Nanobody design against a ChsH2 zinc ribbon protein

The target was a protein containing a ChsH2 rubredoxin-like zinc ribbon domain, and the sequence used may represent only one domain of it.

Target sequence: MNINRCRNCGTKFLVARSVCPKCGKEDFEKVPARSGIVLESVELIATPDPYPDRYYLVLLDVDDVKVFCRSQEKLMEGSQADIQDDELGPICRKA

The binder was a nanobody (VHH), numbered sequentially along its chain rather than by an antibody convention.

Starting sequence: QVQLVESGGGLVQAGGSLRLSCAASGFTSDDYVRYWYRQAPGKEREWVAAIMSVDGETRYADSVKGRFTISRDNAKNTVYLQMNSLKPEDTAVYYCNVVIFSAGRRAEQYWGQGTQVTVSA

Predicted structure:
Amino acid sequence: MNINRCRNCGTKFLVARSVCPKCGKEDFEKVPARSGIVLESVELIATPDPYPDRYYLVLLDVDDVKVFCRSQEKLMEGSQADIQDDELGPICRKA
Amino acid sequence: QVQLVESGGGLVQAGGSLRLSCAASGFTSDDYVRYWYRQAPGKEREWVAAIMSVDGETRYADSVKGRFTISRDNAKNTVYLQMNSLKPEDTAVYYCNVVIFSAGRRAEQYWGQGTQVTVSA
Repeated sequence: MNINRCRNCGTKFLVARSVCPKCGKEDFEKVPARSGIVLESVELIATPDPYPDRYYLVLLDVDDVKVFCRSQEKLMEGSQADIQDDELGPICRKA
Repeated sequence: QVQLVESGGGLVQAGGSLRLSCAASGFTSDDYVRYWYRQAPGKEREWVAAIMSVDGETRYADSVKGRFTISRDNAKNTVYLQMNSLKPEDTAVYYCNVVIFSAGRRAEQYWGQGTQVTVSA
């Protein structure tokens, strides 16, 4: 996945924007992100079609940007998780 | 205390539309995901749609993509599910859910009571 960063002030954000939310400049770069630190996880009882069974909803810290991802396994707070892009949003798993 | 109240269910003919609402109270966290789930008679509860507090990103189950839209009104702390082109297989009890993340506390999950949607042929 990629994190957006303003080239003028260094503000980072997940979703692309036309102007920087902090400084108003229009010059951005994409910074690749492959992993993050687990802030919390919670088990979801019902899962999206077509995925079977139960999933965990995970909140990650990815270079000071918060990212939600789904995991088939329980991830512990403070551990590192690898991130994979998916059509239903990011998937994460133990590093 | 966190409370979720669904409304807007009812009886509708196939091809019709409904808008469900889920009003939330009792939480102020900036880190949450709001969900709609549904449960048809004799089936397990299934995920339908999600809206994430981070950047307002939305996700949908394949069975509802292009027909359903989740949205939110932050001033009312309410999420909506606009359901268009309804089919008999959309008949279910629809539940809203919130997962709340708080620094230094365990994540919390809350469910509403559900609202019935019935789609007649």

The site on the target centred on strands bearing the nonpolar Val42, Leu44, Leu57, Leu59 and Phe68, with Glu40 and Lys66 adding charge. Around them lay loops containing Leu14 and Val15, Ala46 and Pro48, and Leu88 and Gly89. The starting nanobody reached this surface with all three of its CDR loops and part of its framework.

All structures and binding effects described here were computed, so however reasonable they seem, they remain unmeasured predictions. Each candidate was compared with the parent sequence, meaning the best design up to that point.

1. Mutating tyrosine 32 to phenylalanine in CDR1 and methionine 52 to tyrosine in CDR2 was expected to make little difference. Position 32 still only grazed target Phe68, and the new Tyr52 lay against that ring as the methionine had. Elsewhere, binder Tyr35 lost contact with target Leu57, binder Val54 with target Leu14, and binder Asp55 gave up its hydrogen bond to the backbone of target Val15. Neither mutation was kept.

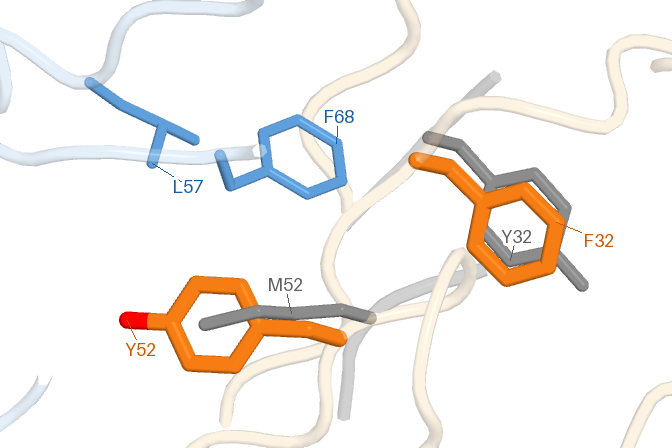
Positions 32 and 52 changed to phenylalanine and tyrosine near target Leu57 and Phe68, with old side chains gray, new ones orange and target residues blue. These views use one predicted model apiece and draw its polar contacts as dashes; the text counts only contacts that most of the models share.

2. Aspartate 30 to serine in CDR1, with arginine 59 to threonine in CDR2, was expected to hurt. Asp30 had made no consistent contact, whereas Arg59 had rested on target Leu88 and Gly89. The candidate could not be placed reliably on the target and was dropped. Shortening position 59 may have weakened its hold on that loop, though the two effects could not be separated.

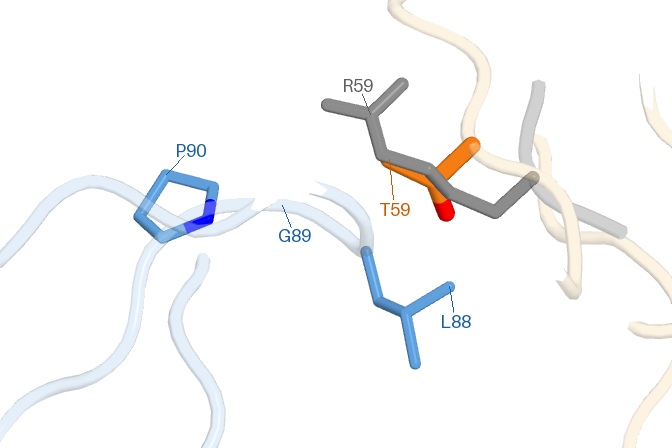
Arginine 59 to threonine, beside target Leu88, Gly89 and Pro90.

3. Tyrosine 32 to phenylalanine, paired with arginine 59 to threonine, was also expected to hurt. The binding arrangement became uncertain, and the parent sequence stayed. Since Phe32 had been tolerated in candidate 1, suspicion fell on the loss of the arginine's contact with target Leu88 and Gly89, at least in this parent.

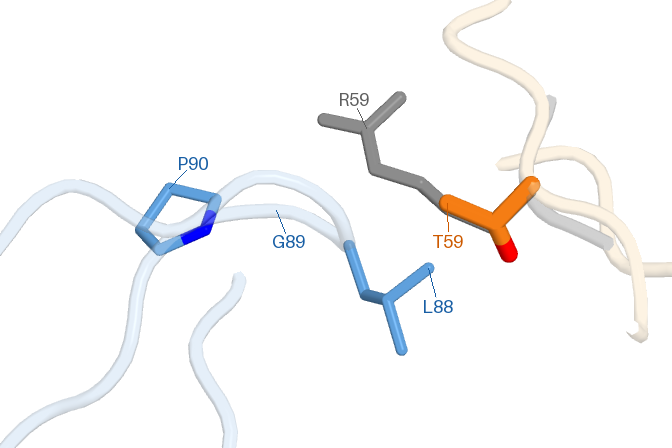
Arginine 59 to threonine, with the target loop from Leu88 to Pro90.

4. The single CDR3 mutation of phenylalanine 101 to isoleucine was expected to hurt severely. Phe101 had spread across target Glu40, Val42, Leu57, Leu59 and Phe68, at the heart of the site, and without it no dependable complex emerged. Isoleucine is also hydrophobic, but its smaller, branched side chain probably could not cover the same surface as a flat ring. The phenylalanine stayed.

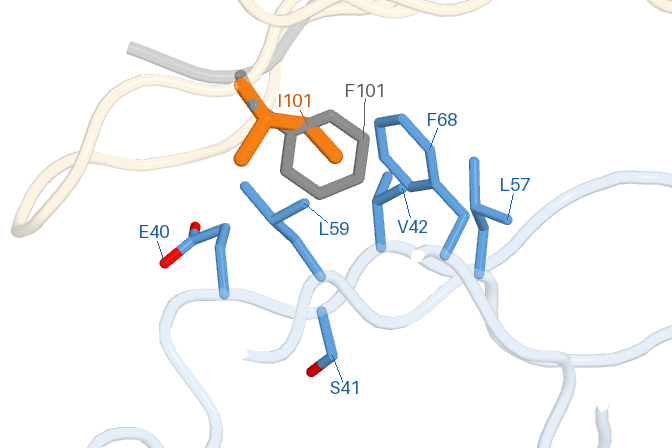
Phenylalanine 101 to isoleucine, among target Glu40, Val42, Leu57, Leu59 and Phe68.

5. Changing alanine 107 to arginine in CDR3 was expected neither to help nor to hurt. Ala107 had touched target Val42 and hydrogen bonded through its backbone to target Glu40. The arginine instead formed salt bridges with target Glu40 and Glu77, and the nanobody sat in a different position. A positive charge suits this acidic patch, but the new interactions apparently only replaced the old ones, and the mutation was not adopted.

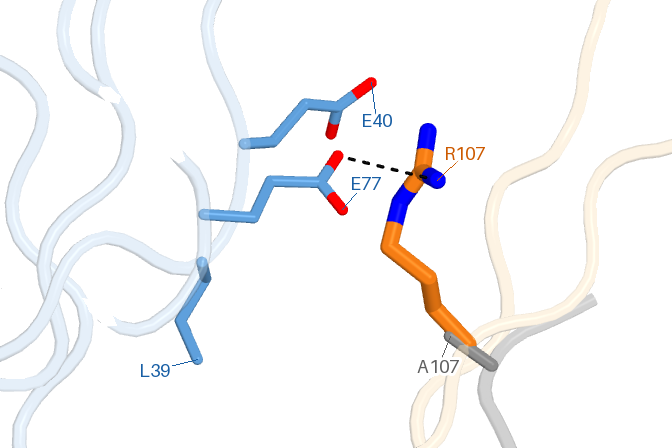
Alanine 107 to arginine near target Leu39, Glu40 and Glu77, with the old binder superimposed on the new pose.

6. Valine 99 to threonine and arginine 106 to alanine, both in CDR3, were together expected to hurt badly. Val99 had lain against target Leu57, while Arg106 had only brushed target Glu40. The model gave no trustworthy placement, and the pair was discarded. Threonine resembles valine in shape but would bring a hydroxyl to a nonpolar surface, and removing a positive charge near the glutamate could also have contributed.

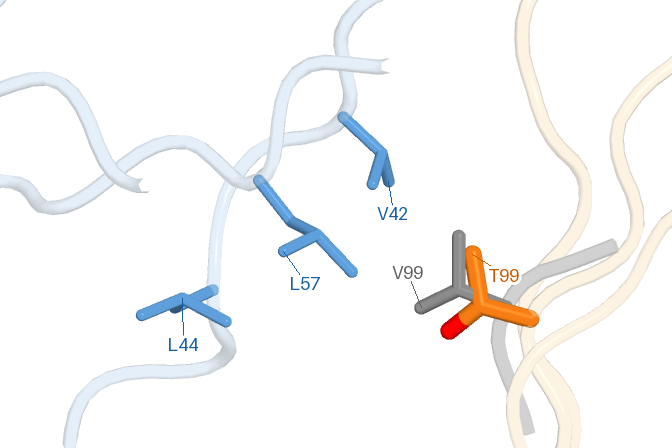
Valine 99 to threonine, facing target Val42, Leu44 and Leu57.

7. A candidate with tyrosine 32 to serine and, in CDR2, serine 53 to aspartate was expected to hurt greatly. Both original residues had been at the fringe of target Phe68, and such light contacts did not explain why the complex became uncertain. Losing a ring or adding a charge may have disturbed the loops themselves. The parent sequence was unchanged.

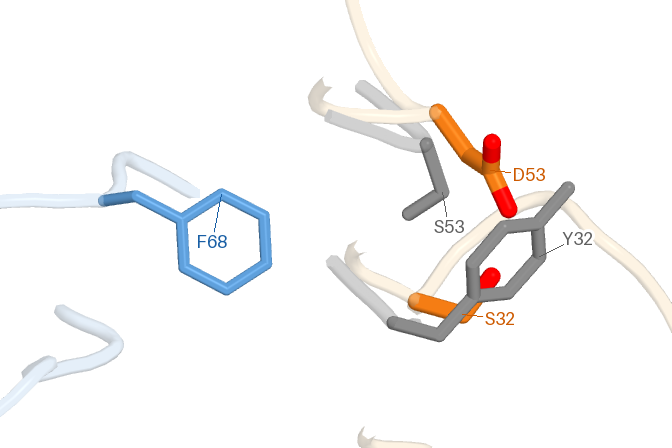
Tyrosine 32 to serine and serine 53 to aspartate, near target Phe68.

8. On its own, tyrosine 35 to alanine in CDR1 was expected to hurt. The tyrosine had covered target Leu44 and Leu57, and the mutant had no well-defined position on the target. A methyl group probably left a gap over these leucines, so Tyr35 was retained.

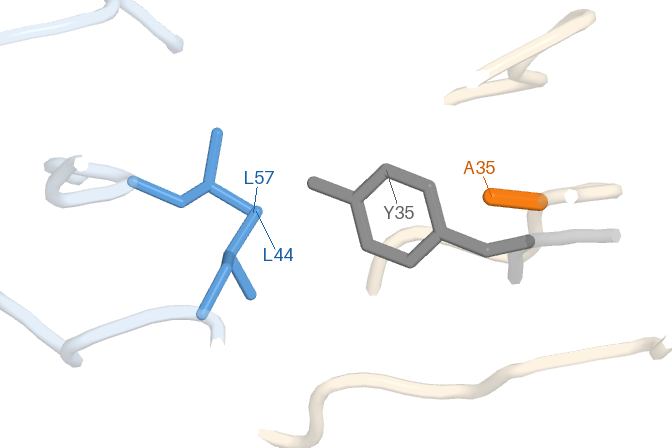
Tyrosine 35 to alanine, opposite target Leu44 and Leu57.

9. Arginine 59 to methionine was expected to hurt as well. The arginine's contact with target Leu88 and Gly89 gave way to an uncertain complex, and the mutation was set aside. Methionine is long and flexible too, so reach alone seemed insufficient. In this parent, the arginine's polar end may have suited the edge of the interface better.

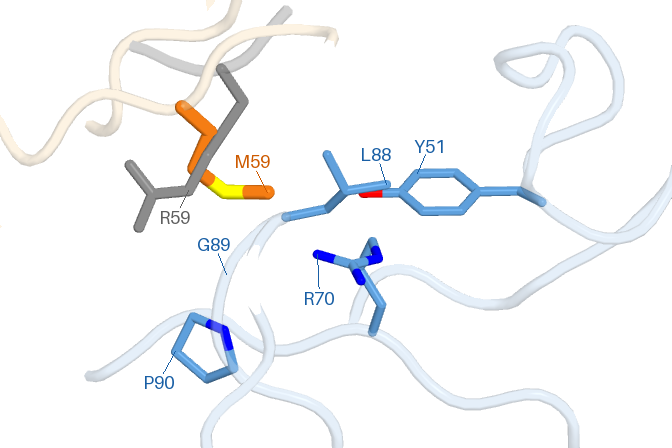
Arginine 59 to methionine, with target Tyr51, Arg70, Leu88, Gly89 and Pro90.

10. Aspartate 31 to glutamate in CDR1 and serine 102 to asparagine in CDR3 were jointly expected to hurt. Asp31 had touched target Leu59 and formed a salt bridge with target Lys66, while Ser102 had just reached target Glu40. The candidate could not be docked with confidence and was not kept. Glutamate preserved the charge, so the added bulk at either position was a possible cause.

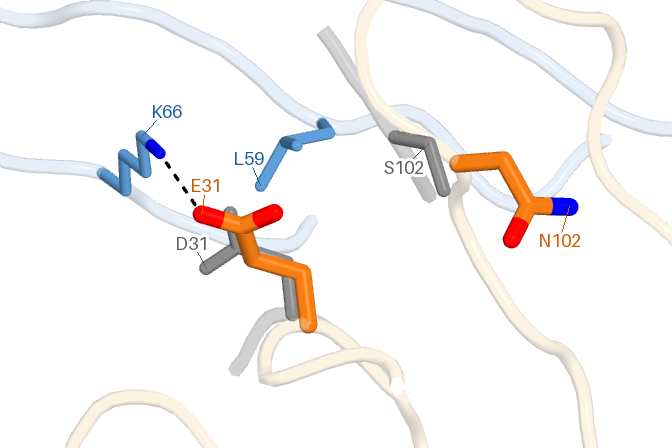
Aspartate 31 to glutamate and serine 102 to asparagine, shown with target Leu59 and Lys66.

11. Serine 53 to threonine, combined with arginine 105 to leucine in CDR3, was expected to hurt considerably. The old residues had made only glancing contact with target Phe68 and Glu40, respectively, which left the loss of a reliable complex largely unexplained. Altered loop shape or less positive charge near the glutamate might have mattered. Both mutations were dropped.

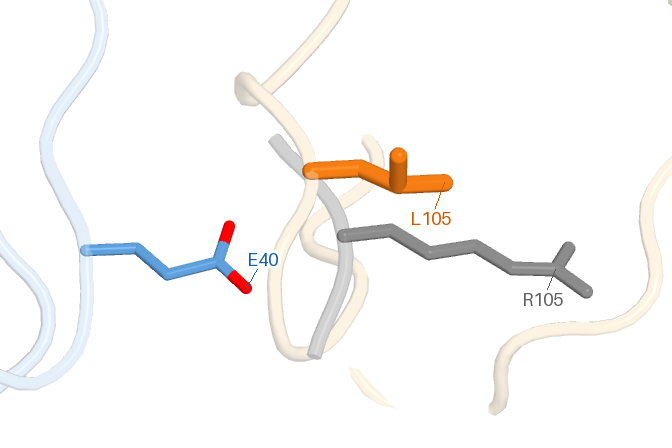
Arginine 105 to leucine, near target Glu40.

12. Mutating arginine 59 to phenylalanine and valine 99 to alanine was expected to hurt heavily. The pair altered separate footholds, on target Leu88 and Gly89 and on target Leu57, and the nanobody's placement became doubtful. A rigid ring may have fitted the loop poorly, and alanine would have offered the leucine less nonpolar surface. The parent sequence stood.

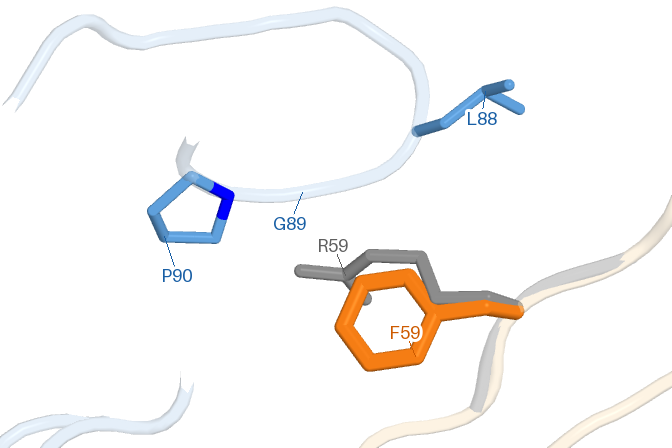
Arginine 59 to phenylalanine beside target Leu88, Gly89 and Pro90, with the variant superimposed on the earlier design's pose.

13. Serine 102 to aspartate with alanine 107 to valine was expected to hurt sharply. Both positions had adjoined target Glu40, and Ala107 had also met target Val42. No convincing complex resulted, and the candidate was discarded. The aspartate could have repelled the glutamate, while a branched valine might have strained the backbone hydrogen bond at position 107.

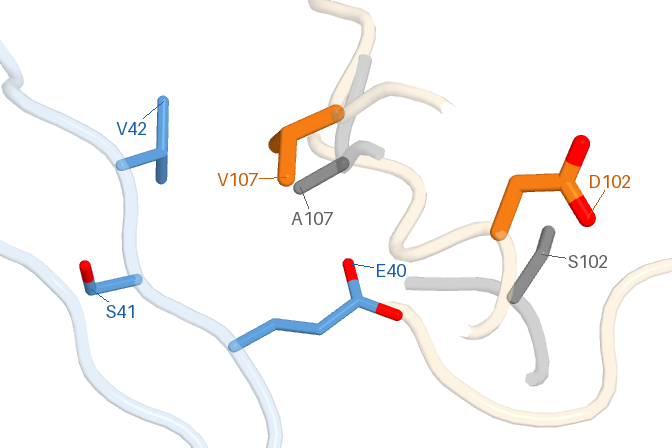
Serine 102 to aspartate and alanine 107 to valine, near target Glu40, Ser41 and Val42.

14. Aspartate 31 to tryptophan, together with valine 54 to glutamate in CDR2, was expected to hurt. Asp31 had paired with target Lys66, and Val54 had nestled among target Leu14, Lys66 and Phe68. The binding position was unresolved, and the pair was not carried forward. Although glutamate might in principle pair with the lysine, placing a charge against leucine and phenylalanine was plausibly costly.

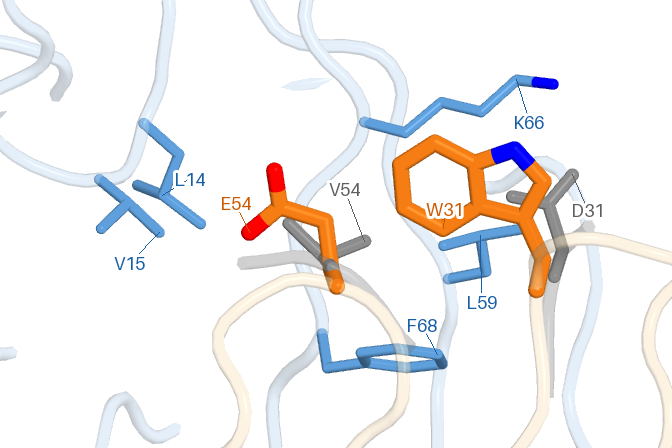
Aspartate 31 to tryptophan and valine 54 to glutamate, with target Leu14, Val15, Leu59, Lys66 and Phe68.

15. Phenylalanine 101 to tryptophan and arginine 106 to lysine were expected, as a pair, to hurt. The model again failed to settle on a complex, and the parent sequence remained. Lysine preserved the charge at a position that only skimmed target Glu40. The likelier difficulty was therefore the larger ring, which may not have fitted among target Val42, Leu57, Leu59 and Phe68.

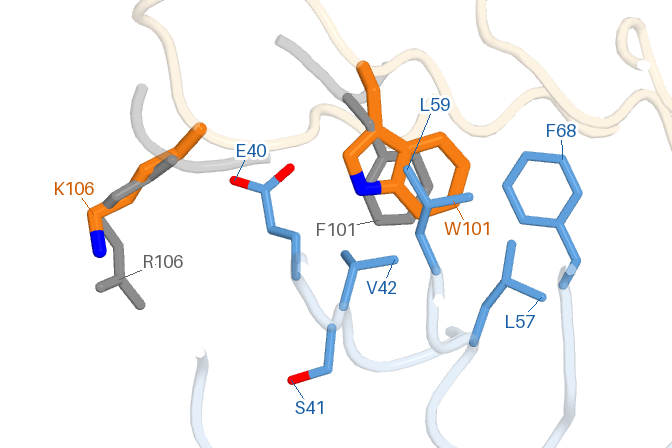
Phenylalanine 101 to tryptophan and arginine 106 to lysine, with target Glu40, Val42, Leu57, Leu59 and Phe68.

16. Valine 54 to leucine, combined with arginine 59 to threonine, was expected to help. Leu54 kept the contacts with target Lys66 and Phe68 but exchanged Leu14 for Val67, while Thr59 touched only target Leu88. Binder Gln109 gained contact with target Val42, and binder Glu46 no longer lay near the like charge of target Asp49. Binder Asp31 and Tyr35 lost touch with target Leu59 and Leu57, respectively. Since Thr59 had appeared in poorer candidates, the longer leucine may have seated CDR2 so that the arginine was no longer needed, though neither mutation was tested alone. This candidate became the parent sequence.

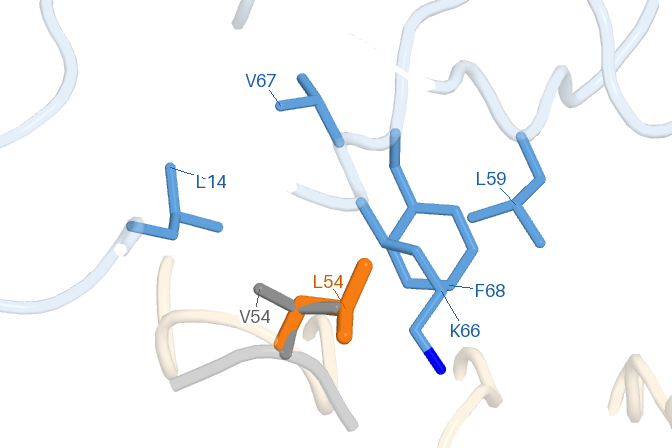
Valine 54 to leucine, among target Leu14, Leu59, Lys66, Val67 and Phe68.

17. In the new parent, aspartate 31 to tryptophan and methionine 52 to tyrosine were expected to help. Trp31 gave up the salt bridge but still lay against target Lys66, whose long hydrocarbon stem can support an aromatic ring. Tyr52 maintained contact with target Phe68, while binder Gln109 lost its contact with target Val42. Broader aromatic surfaces may have outweighed these losses. Each mutation had appeared earlier without a gain, so the benefit seemed to depend on the accompanying residues. Both joined the parent sequence.

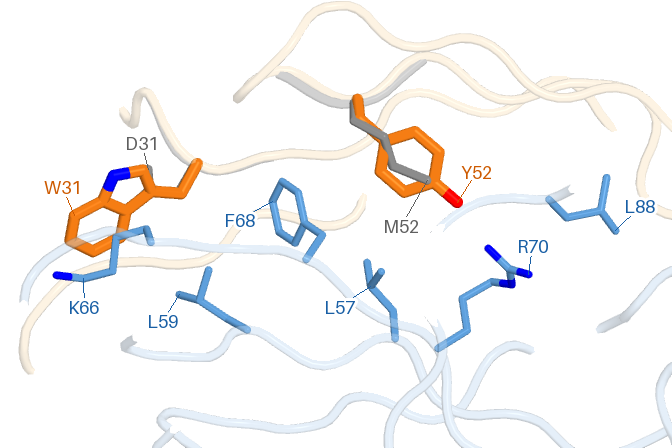
Aspartate 31 to tryptophan and methionine 52 to tyrosine, with target Leu57, Leu59, Lys66, Phe68, Arg70 and Leu88.

18. Arginine 34 to methionine in CDR1 was expected to help. Neither residue made consistent contact with the target, so the interface offered no direct explanation. This position often points into a nanobody's core, where methionine could have supported the neighbouring binder residues Val33 and Tyr35 better than a charged side chain. The mutation was carried forward.

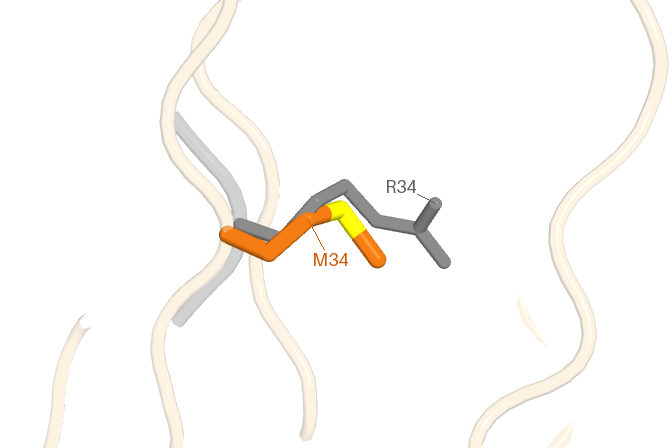
Arginine 34 to methionine, with no target residue near enough to be drawn.

19. Tyrosine 32 to phenylalanine, made alone, was expected to have essentially no effect. Either ring only grazed target Phe68, suggesting that the hydroxyl contributed little. Binder Trp47 lost a contact with target Leu88, and the parent sequence kept its tyrosine.

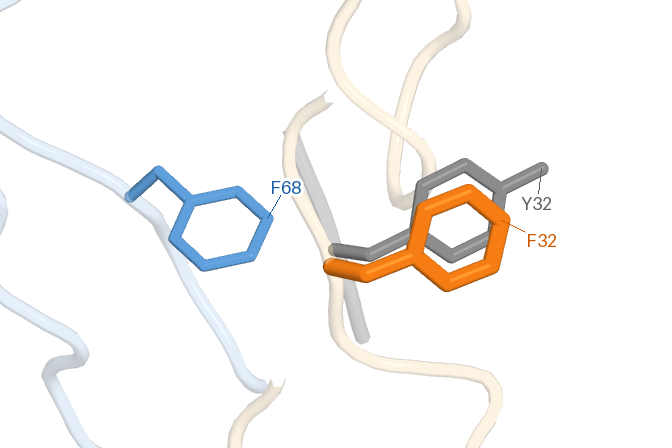
Tyrosine 32 to phenylalanine, beside target Phe68.

The best design overall was candidate 18, which differed from the start by Trp31, Met34, Tyr52, Leu54 and Thr59. It was predicted to be far better than the starting nanobody, although its modelled interface carried only moderate confidence.

Final sequence: QVQLVESGGGLVQAGGSLRLSCAASGFTSDWYVMYWYRQAPGKEREWVAAIYSLDGETTYADSVKGRFTISRDNAKNTVYLQMNSLKPEDTAVYYCNVVIFSAGRRAEQYWGQGTQVTVSA

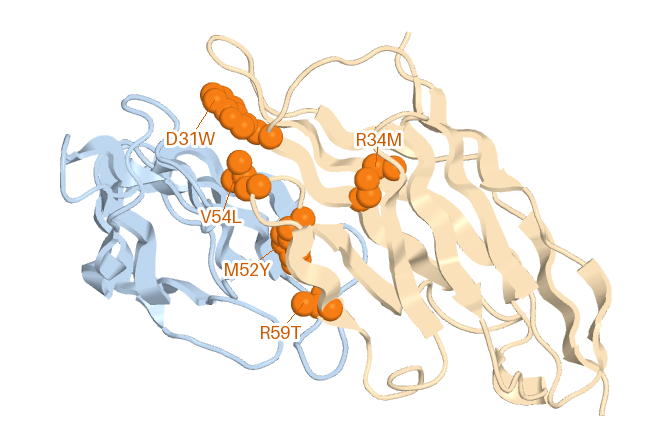
The whole final complex, with the target pale blue, the binder pale orange and the side chains that differ from the start shown as orange spheres.

Taken together, the predictions favored close nonpolar coverage of the target's strands. Binder Phe101 spanned target Val42, Leu57, Leu59 and Phe68, supported by small aliphatic side chains at binder positions 33 and 99, and binder Tyr35 covered target Leu44. Around target Lys66 and Phe68, the favored combination was aromatic residues at binder positions 31 and 52 with leucine at 54, and the salt bridge to the lysine was dispensable. In that setting, threonine sufficed at position 59 against target Leu88, and methionine was preferred to arginine at position 34, away from the interface.

At the margins of the final model, binder Tyr37, Trp47 and Trp111 met the target loop from Ile45 to Pro48. CDR3 supplied polar contacts, with Arg106 pairing with target Glu77, the Ala107 backbone bonding to target Glu40, and Gln109 bonding to the backbone of target Glu43.

The predictions argued against replacing the ring at position 101 with isoleucine or trimming Tyr35 to alanine. With less certainty, because the mutations came in pairs, they also disfavored a larger ring at 101, a smaller or more polar residue at 99, any tested change to Ser53, an acid at 54, and added negative or lost positive charge in CDR3 near target Glu40.